# Ranking nanobody variants against RodA

Our target was the rod shape-determining protein RodA from Neisseria.

Target sequence: MLIEENTATAATAITAYHQGVIEAGGEMWTQPIVLKSDTITLMADKKPLELHTGDFFQTASDEVLPEVIIVGTGAKQEFIHPKIIAEAASRGVGLECMNTASACRTLVLLQGEGRSVWAWLWP

Starting nanobody, numbered sequentially along the chain: EVQLVESGGGLVQPGRSLTLSCAASGFTVSTYVMGWYRQAPGKQRELVAAIQGDMTDYADSVKGRFTISRDNAKNSIYLQMNSLRPEDTALYYCAALKLGYLVTAYWGQGTQVTVSS

Co-folded model of the target and the binder:
Amino acid sequence: MLIEENTATAATAITAYHQGVIEAGGEMWTQPIVLKSDTITLMADKKPLELHTGDFFQTASDEVLPEVIIVGTGAKQEFIHPKIIAEAASRGVGLECMNTASACRTLVLLQGEGRSVWAWLWP
Amino acid sequence: EVQLVESGGGLVQPGRSLTLSCAASGFTVSTYVMGWYRQAPGKQRELVAAIQGDMTDYADSVKGRFTISRDNAKNSIYLQMNSLRPEDTALYYCAALKLGYLVTAYWGQGTQVTVSS
């Protein structure tokens, strides 16, 4: 799947996804990544079910939270613990889990609408 | 129209049990992430338990004492609360999290649980 960059000029813009590879920020990523605001970082070596709420939210932080967090779990949708989704909701944050192709499309759409969105993506 | 109606709250003595019910209408509970939350006066609302499909999760403070369950035929979720403590006193809310491009949370009005001698 090719994703055209229509509205984003940021260092974190996703420009393409195909199996095992995410093109973002002018680079190709074959390992799991986290997109926050204007940064892309490598994710700790974890499976989706090994994530916990602390992987998304820092305690005692002045960090401005996004409207939405998107979790792309690779070629097929996997699950994360429902506690994570529910705890995000209590912070006013929508958290959705889907396959990475859908996650990339959703992220681009939300960014194009000017929404504040973070992403955790497995290629 | 999405609605969530909690029931089953009340005054109970420490160590006793109580079952909360949440009846849903306007959607199917099995297709949502469903949760129980609670809020004590002057405190932030906190998650108590969550269920999605067959997966359940709990706050550390209630693990081993509380059980969330779902009855698809009645379109309802439940919270079985055992070994109640005074610190469990709170207004308990049912919530449904609709997943999609825009994540939406629906909240009930709450049912009061008071644990006191």
């Amino acid at each position: 799947m090719l994703i055209e960059e229509n509205t984003a000029t940021a260092a974190t813009a996703i420009t393409a996804y195909h199996q095992g590879v995410i093109e973002a920020g002018g680079e190709m990523w074959t390992q799991p990544i986290v997109l926050k605001s204007d940064t892309i970082t490598l994710m700790a070596d974890k499976k989706p079910l090994e994530l916990h709420t602390g992987d998304f939210f820092q305690t005692a932080s002045d960090e401005v939270l996004p409207e939405v967090i998107i979790v792309g779990t690779g070629a097929k949708q996997e699950f994360i613990h429902p506690k994570i989704i529910a705890e995000a909701a209590s912070r006013g944050v929508g958290l959705e889990c889907m396959n990475t192709a859908s996650a990339c499309r959703t992220l681009v759409l939300l960014q194009g609408e000017g929404r504040s969105v973070w992403a955790w993506l497995w290629p | 129209e999405v609605q969530l109606v909690e029931s089953g709250g009340g005054l109970v003595q420490p160590g006793r049990s109580l079952t909360l019910s949440c009846a849903a209408s306007g959607f199917t509970v099995s297709t949502y992430v469903m949760g129980w939350y609670r809020q004590a006066p002057g405190k932030q609302r906190e998650l108590v338990a969550a269920i999605q499909g067959d997966m359940t999760d709990y706050a550390d403070s209630v693990k081993g004492r509380f059980t969330i369950s779902r009855d698809n035929a009645k379109n309802s979720i439940y919270l079985q609360m055992n070994s109640l403590r005074p610190e469990d006193t709170a207004l308990y809310y049912c919530a449904a999290l609709k997943l999609g491009y825009l994540v939406t949370a629906y909240w009930g009005q709450g049912t009061q649980v008071t644990v006191s001698s």

Every structure and binding outcome here was a prediction drawn from a modelled interface, not a measurement.

## 1. A50H and Y101R

A50H with Y101R, compared with the starting design, was predicted to reduce affinity greatly. The binder's A50, in CDR2, had rested on target P82, and its Y101, in CDR3, on target T106 and L109. The variant had no reliable pose, so neither edit could be singled out. The start remained our working design.

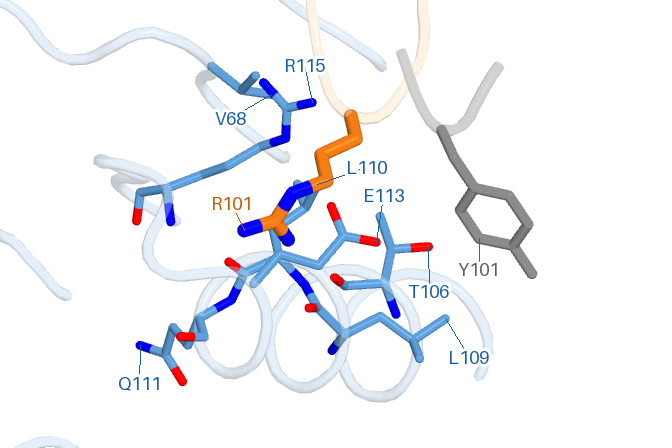
Y101R laid onto the earlier pose, with the old side chain gray, the new one orange, and target residues including T106 and L109 blue. Here and below, any dashes link polar atoms that lie close in one sampled model; the discussion ignores those that don't recur across predictions.

## 2. M55T

M55T was likely detrimental to binding relative to the working design. This CDR2 methionine had reached target L49, H81 and P82. Threonine, short and branched, probably could not span that patch, although the model gave no dependable placement to check.

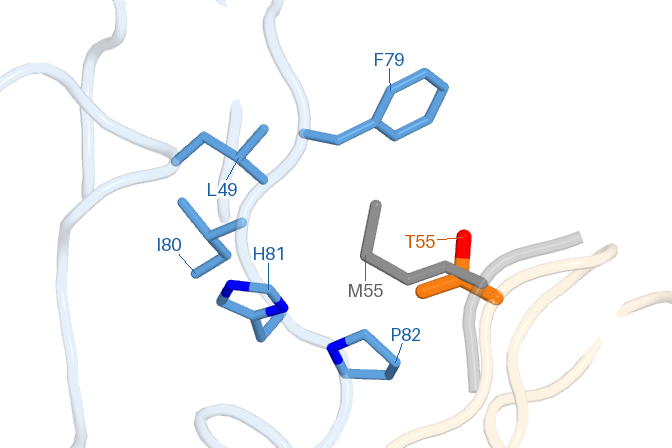
M55T beside target L49, F79, H81 and P82.

## 3. A50S and I51Y

A50S and I51Y came together in CDR2, and the predicted outcome for binding was a steep decline. Alanine had packed against target P82, while isoleucine had only grazed it. Either a buried hydroxyl or a bulky ring might have disturbed the fit, but the variant's pose was too uncertain to say.

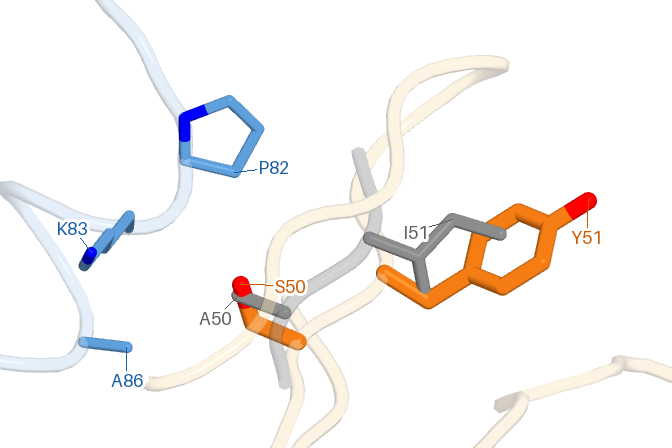
A50S and I51Y near target P82, K83 and A86.

## 4. D57S

D57S was predicted to roughly preserve affinity. Serine kept this CDR2 position's hydrogen bond to the backbone of target K83, but lost the aspartate's bond to H81 and its packing on H81 and P82. The binder's A50 also lost its packing on P82. Those contacts seemed dispensable here, but the edit was not kept.

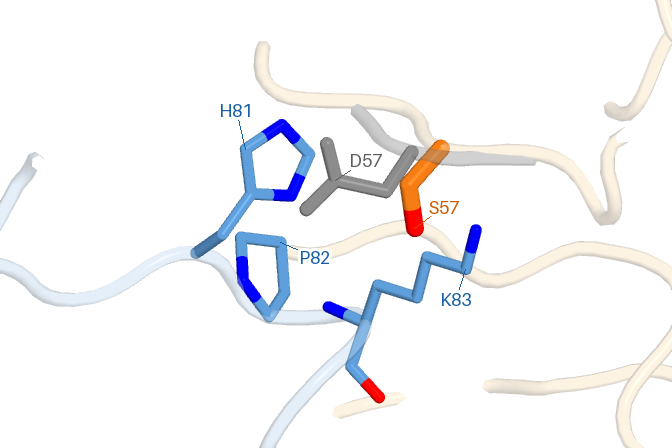
D57S with target H81, P82 and K83.

## 5. G100L and Y101F

G100L with Y101F was likely neutral for binding, leaving the working design unchanged. In CDR3, the backbone hydrogen bond to target E96 shifted from position 100 to 101, and the new leucine hardly met the target. Phenylalanine kept the contact with target T106 but not L109, so the loop seemed to rearrange without net gain.

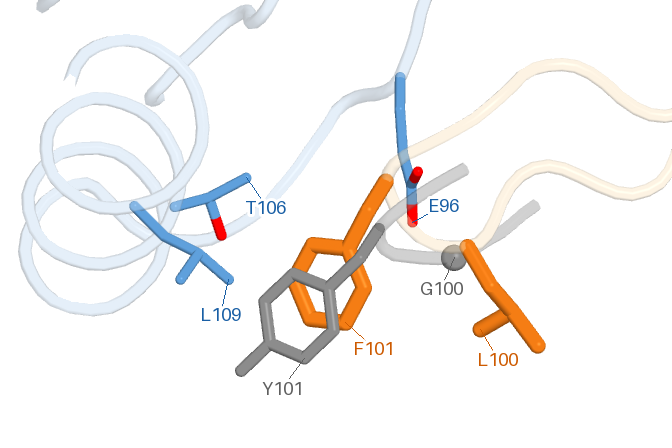
G100L and Y101F near target E96, T106 and L109.

## 6. G100L and Y101R

G100L was next paired with Y101R, and the predicted outcome was improved binding. Both edits entered the working design. Like the phenylalanine before it, arginine packed on target T106 and bonded through its backbone to E96, while the binder's Y58 and V103 lost contacts with target K83 and G94, respectively.

Only position 101 separated this variant from variant 5. Attraction between arginine and the acidic E96 may have helped, but the contacts themselves did not explain the gain.

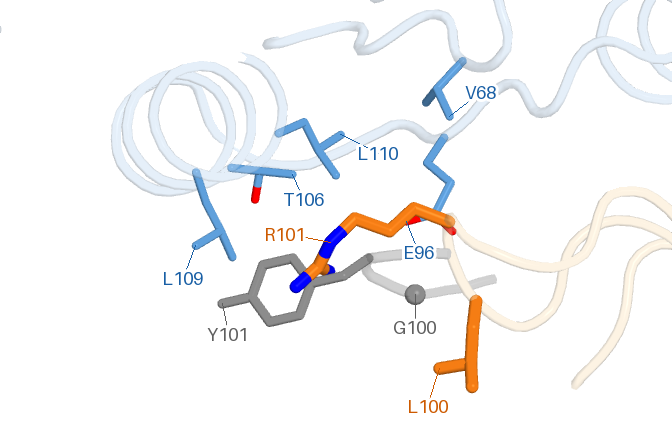
G100L and Y101R among target V68, E96, T106 and L110.

## 7. L102G

L102G, compared with the working design, was predicted to enhance affinity, and it was carried forward. Leucine had merely brushed target R115, whereas glycine made a backbone hydrogen bond to target E96. The binder's R101 gained a backbone bond to R115, its D57 bonded to target H81, and its L99 replaced L97 against target I85, although its Y37 stopped packing on target A86.

Why would removing a side chain help? Glycine permits backbone angles that other residues resist, and it plausibly let CDR3 settle against the target strand carrying E96.

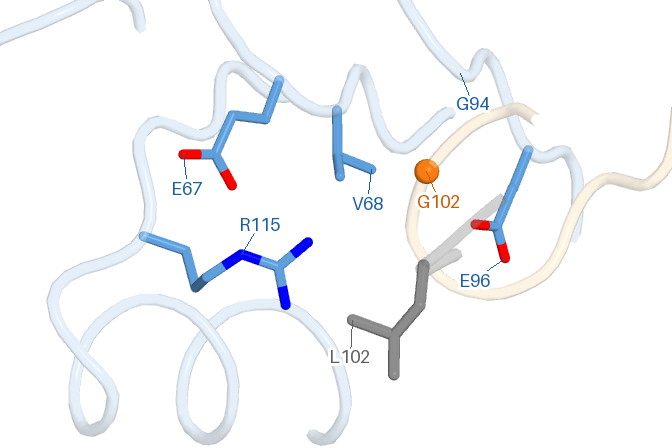
L102G beside target G94, E96 and R115.

## 8. Y58Q and L99R

Y58Q with L99R was likely harmful to binding and was dropped. Glutamine lost the tyrosine's backbone bond to target K83. Arginine left the hydrophobic target I85 to lie against E96, and the binder's R101 lost its backbone bond to that glutamate. New packing elsewhere apparently did not compensate, though either edit could have been responsible.

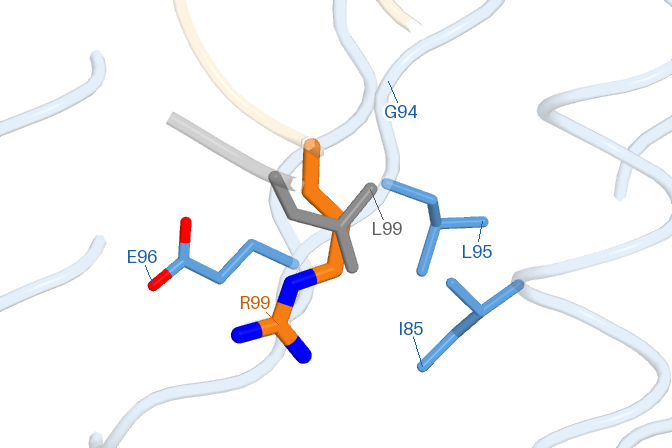
L99R with target I85, G94, L95 and E96.

## 9. A50L and V103L

The binder received A50L and V103L, and predicted binding fell sharply. Alanine had sat on target P82, and valine against target A89, G92, V93 and G94. Both edits added bulk at what looked like close fits, but without a trustworthy pose, crowding remained an inference.

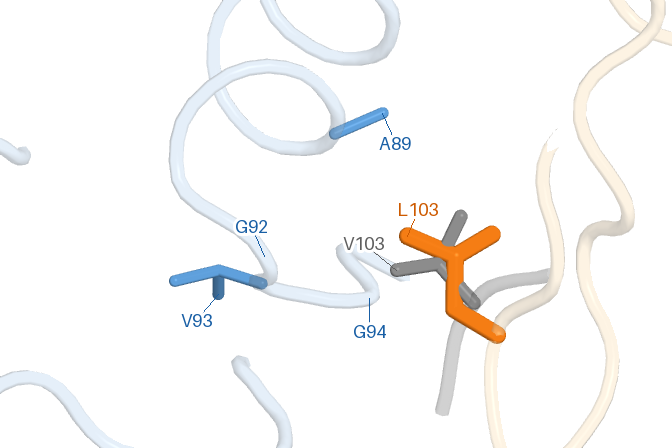
V103L laid onto the earlier pose, near target A89, G92, V93 and G94.

## 10. L99M and R101Y

L99M with R101Y was predicted to leave affinity about the same, and neither was retained. Methionine kept target I85 and extended along G94, L95 and E96. Tyrosine preserved the arginine's backbone bonds and added packing on target E96 and T106, while the binder's D57 lost its bond to target H81. Touching more of the target did not ensure a higher rank.

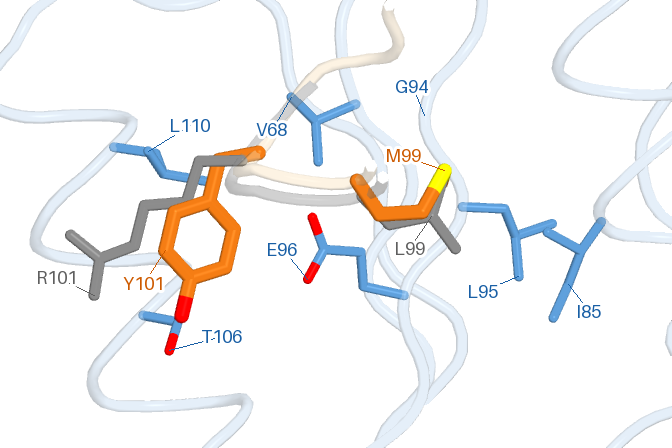
L99M and R101Y among target I85, E96, T106 and L110.

## 11. L100H and G102V

L100H with G102V was likely very detrimental to binding. Histidine gained a backbone bond to target E96, but valine lost the one glycine had made. The binder's R101 also lost its hold on target L110 and R115, and its V103 left target A89. A branched residue at 102 may have distorted the loop, although histidine could have contributed.

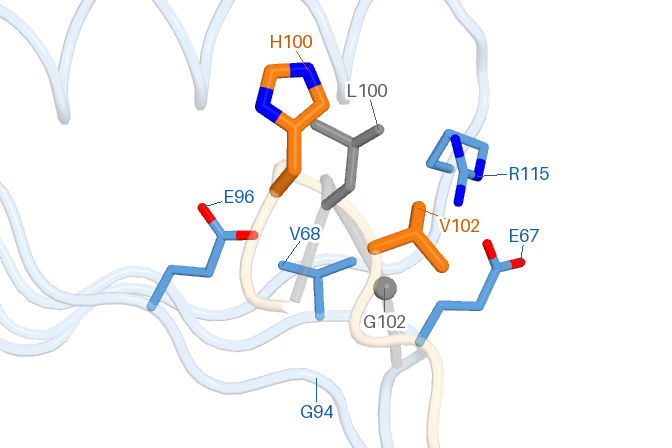
L100H and G102V near target G94, E96 and R115.

## 12. V33I

V33I was made in CDR1, and the computed outcome for binding was a decline. Valine and isoleucine both packed on target I85, so the contacts offered no explanation. Perhaps the site had little room for an extra carbon.

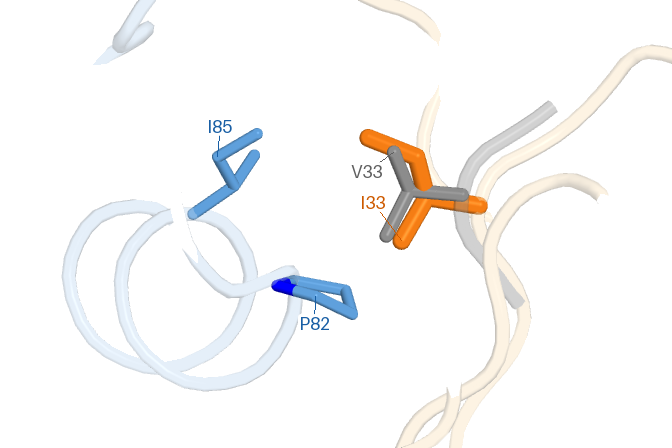
V33I beside target P82 and I85.

## 13. M55Y

M55Y was predicted to weaken affinity severely. In the working design, methionine lay against target F79 and P82, and tyrosine met the same partners, leaving the loss unexplained. Taken with M55T, this suggested a preference for a long, flexible, nonpolar side chain.

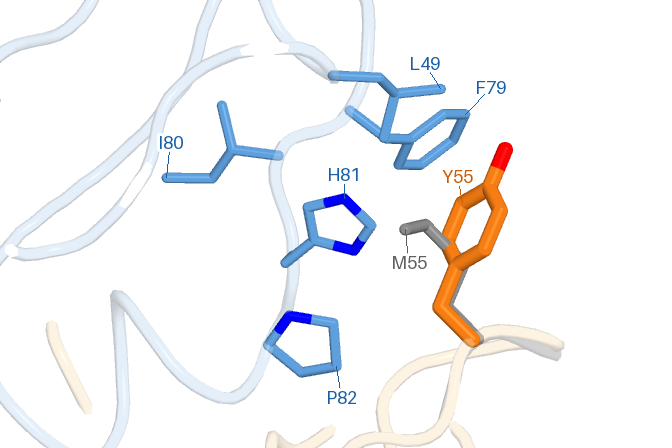
M55Y with target L49, F79, H81 and P82.

## 14. G102Y

G102Y was likely highly damaging to binding relative to the working design. Tyrosine only skimmed target R115, binder positions 101 and 102 both lost their backbone bonds to target E96, and the binder's D57 parted from target H81. This single edit supported the idea that CDR3 needed glycine here to bring its backbone close.

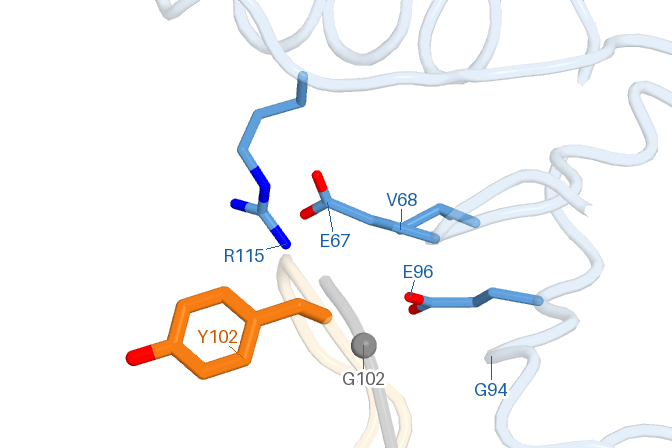
G102Y near target E67, E96 and R115.

## 15. D57S and R101Y

D57S and R101Y were combined, and the predicted outcome was better binding, so both joined the working design. Serine gave up target H81 but held P82 and K83. Tyrosine kept the backbone bonds to target E96 and R115 and widened the packing from L110 to include I70, E96 and T106. The binder's L100 added a backbone bond to E96.

The ring plausibly suited this partly hydrophobic patch. Yet each edit had appeared earlier in a variant predicted to be neutral, so neither could take sole credit.

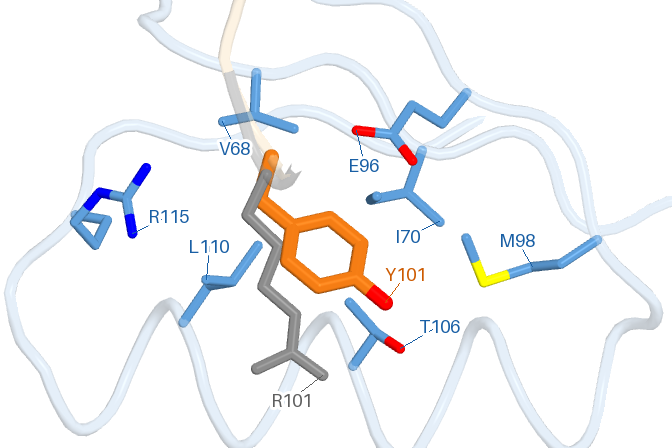
R101Y among target I70, E96, T106, L110 and R115.

## 16. I51M and Y101K

I51M with Y101K was predicted to reduce affinity greatly. Isoleucine had scarcely reached target P82, whereas tyrosine had covered target I70, E96, T106 and L110. Losing the ring was a tempting explanation, but arginine had been tolerated there, and methionine might have unsettled CDR2. No credible pose emerged to decide the matter.

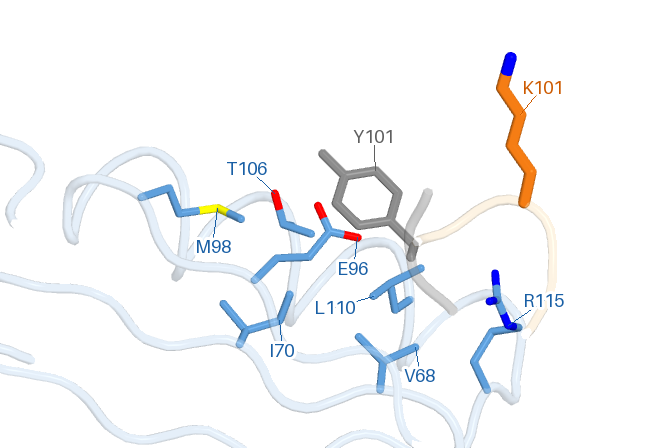
Y101K laid onto the earlier pose, near target I70, E96, T106 and L110.

## 17. A50Y and T56Y

A50Y with T56Y was likely very unfavorable for binding. Alanine had packed on target P82, with threonine at that residue's fringe. Two large rings may have crowded CDR2 off the target helix, though this variant could not be placed with confidence.

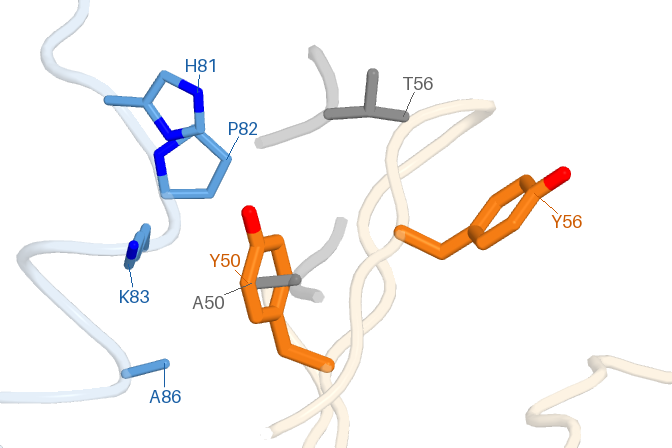
A50Y and T56Y beside target H81, P82, K83 and A86.

## 18. I51V and L99Q

I51V and L99Q were introduced, and predicted binding declined. Valine, like isoleucine, made only glancing contact with target P82. Glutamine stayed against target E96 and gained a hydrogen bond to the backbone of L95, but lost the leucine's packing on I85. That polar bond may not have repaid the hydrophobic loss, although the edits were not separated.

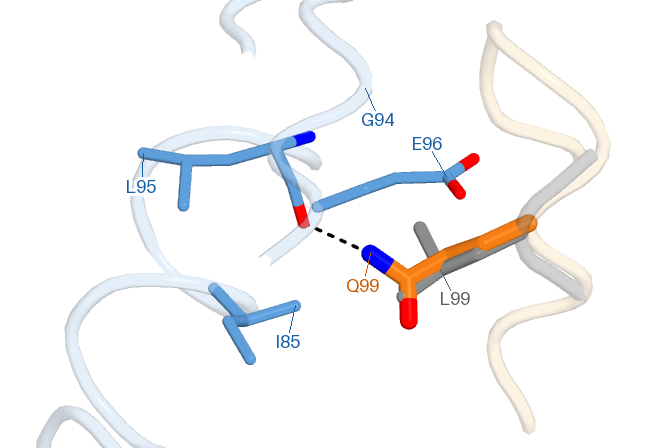
L99Q with target I85, G94, L95 and E96.

## The top-ranked design and what the target favored

Variant 15 ranked best, with a confidently modelled interface and far better predicted binding than the start. It carried D57S, G100L and L102G, while position 101 had returned to tyrosine.

Final sequence: EVQLVESGGGLVQPGRSLTLSCAASGFTVSTYVMGWYRQAPGKQRELVAAIQGDMTSYADSVKGRFTISRDNAKNSIYLQMNSLRPEDTALYYCAALKLLYGVTAYWGQGTQVTVSS

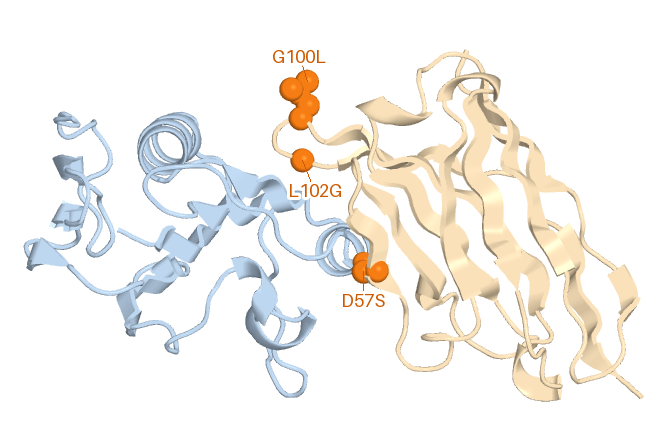
The final complex, with the target pale blue, the binder pale orange, and side chains differing from the start as orange spheres.

The predictions favored a binder that held two neighboring surfaces. Around the target helix beginning at P82, they favored compact V33, small A50 and flexible M55, supported by Q52, L97 and the framework residues Y37 and L47. Either serine or aspartate at binder position 57 could bond to the backbone of target K83.

Along the target strand carrying E96, they favored CDR3 backbone hydrogen bonds, apparently helped by glycine at 102. Leucine or methionine at binder position 99 covered target I85, and valine at 103 met target A89 and G92 to G94. At 101, arginine served well, while tyrosine accompanied by S57 ranked highest.

The predictions argued against side chains at 102, extra bulk at 33, and threonine or tyrosine at 55. They also disfavored polar residues at 99 and every tested replacement of A50 or I51, though those warnings rested on paired edits alone.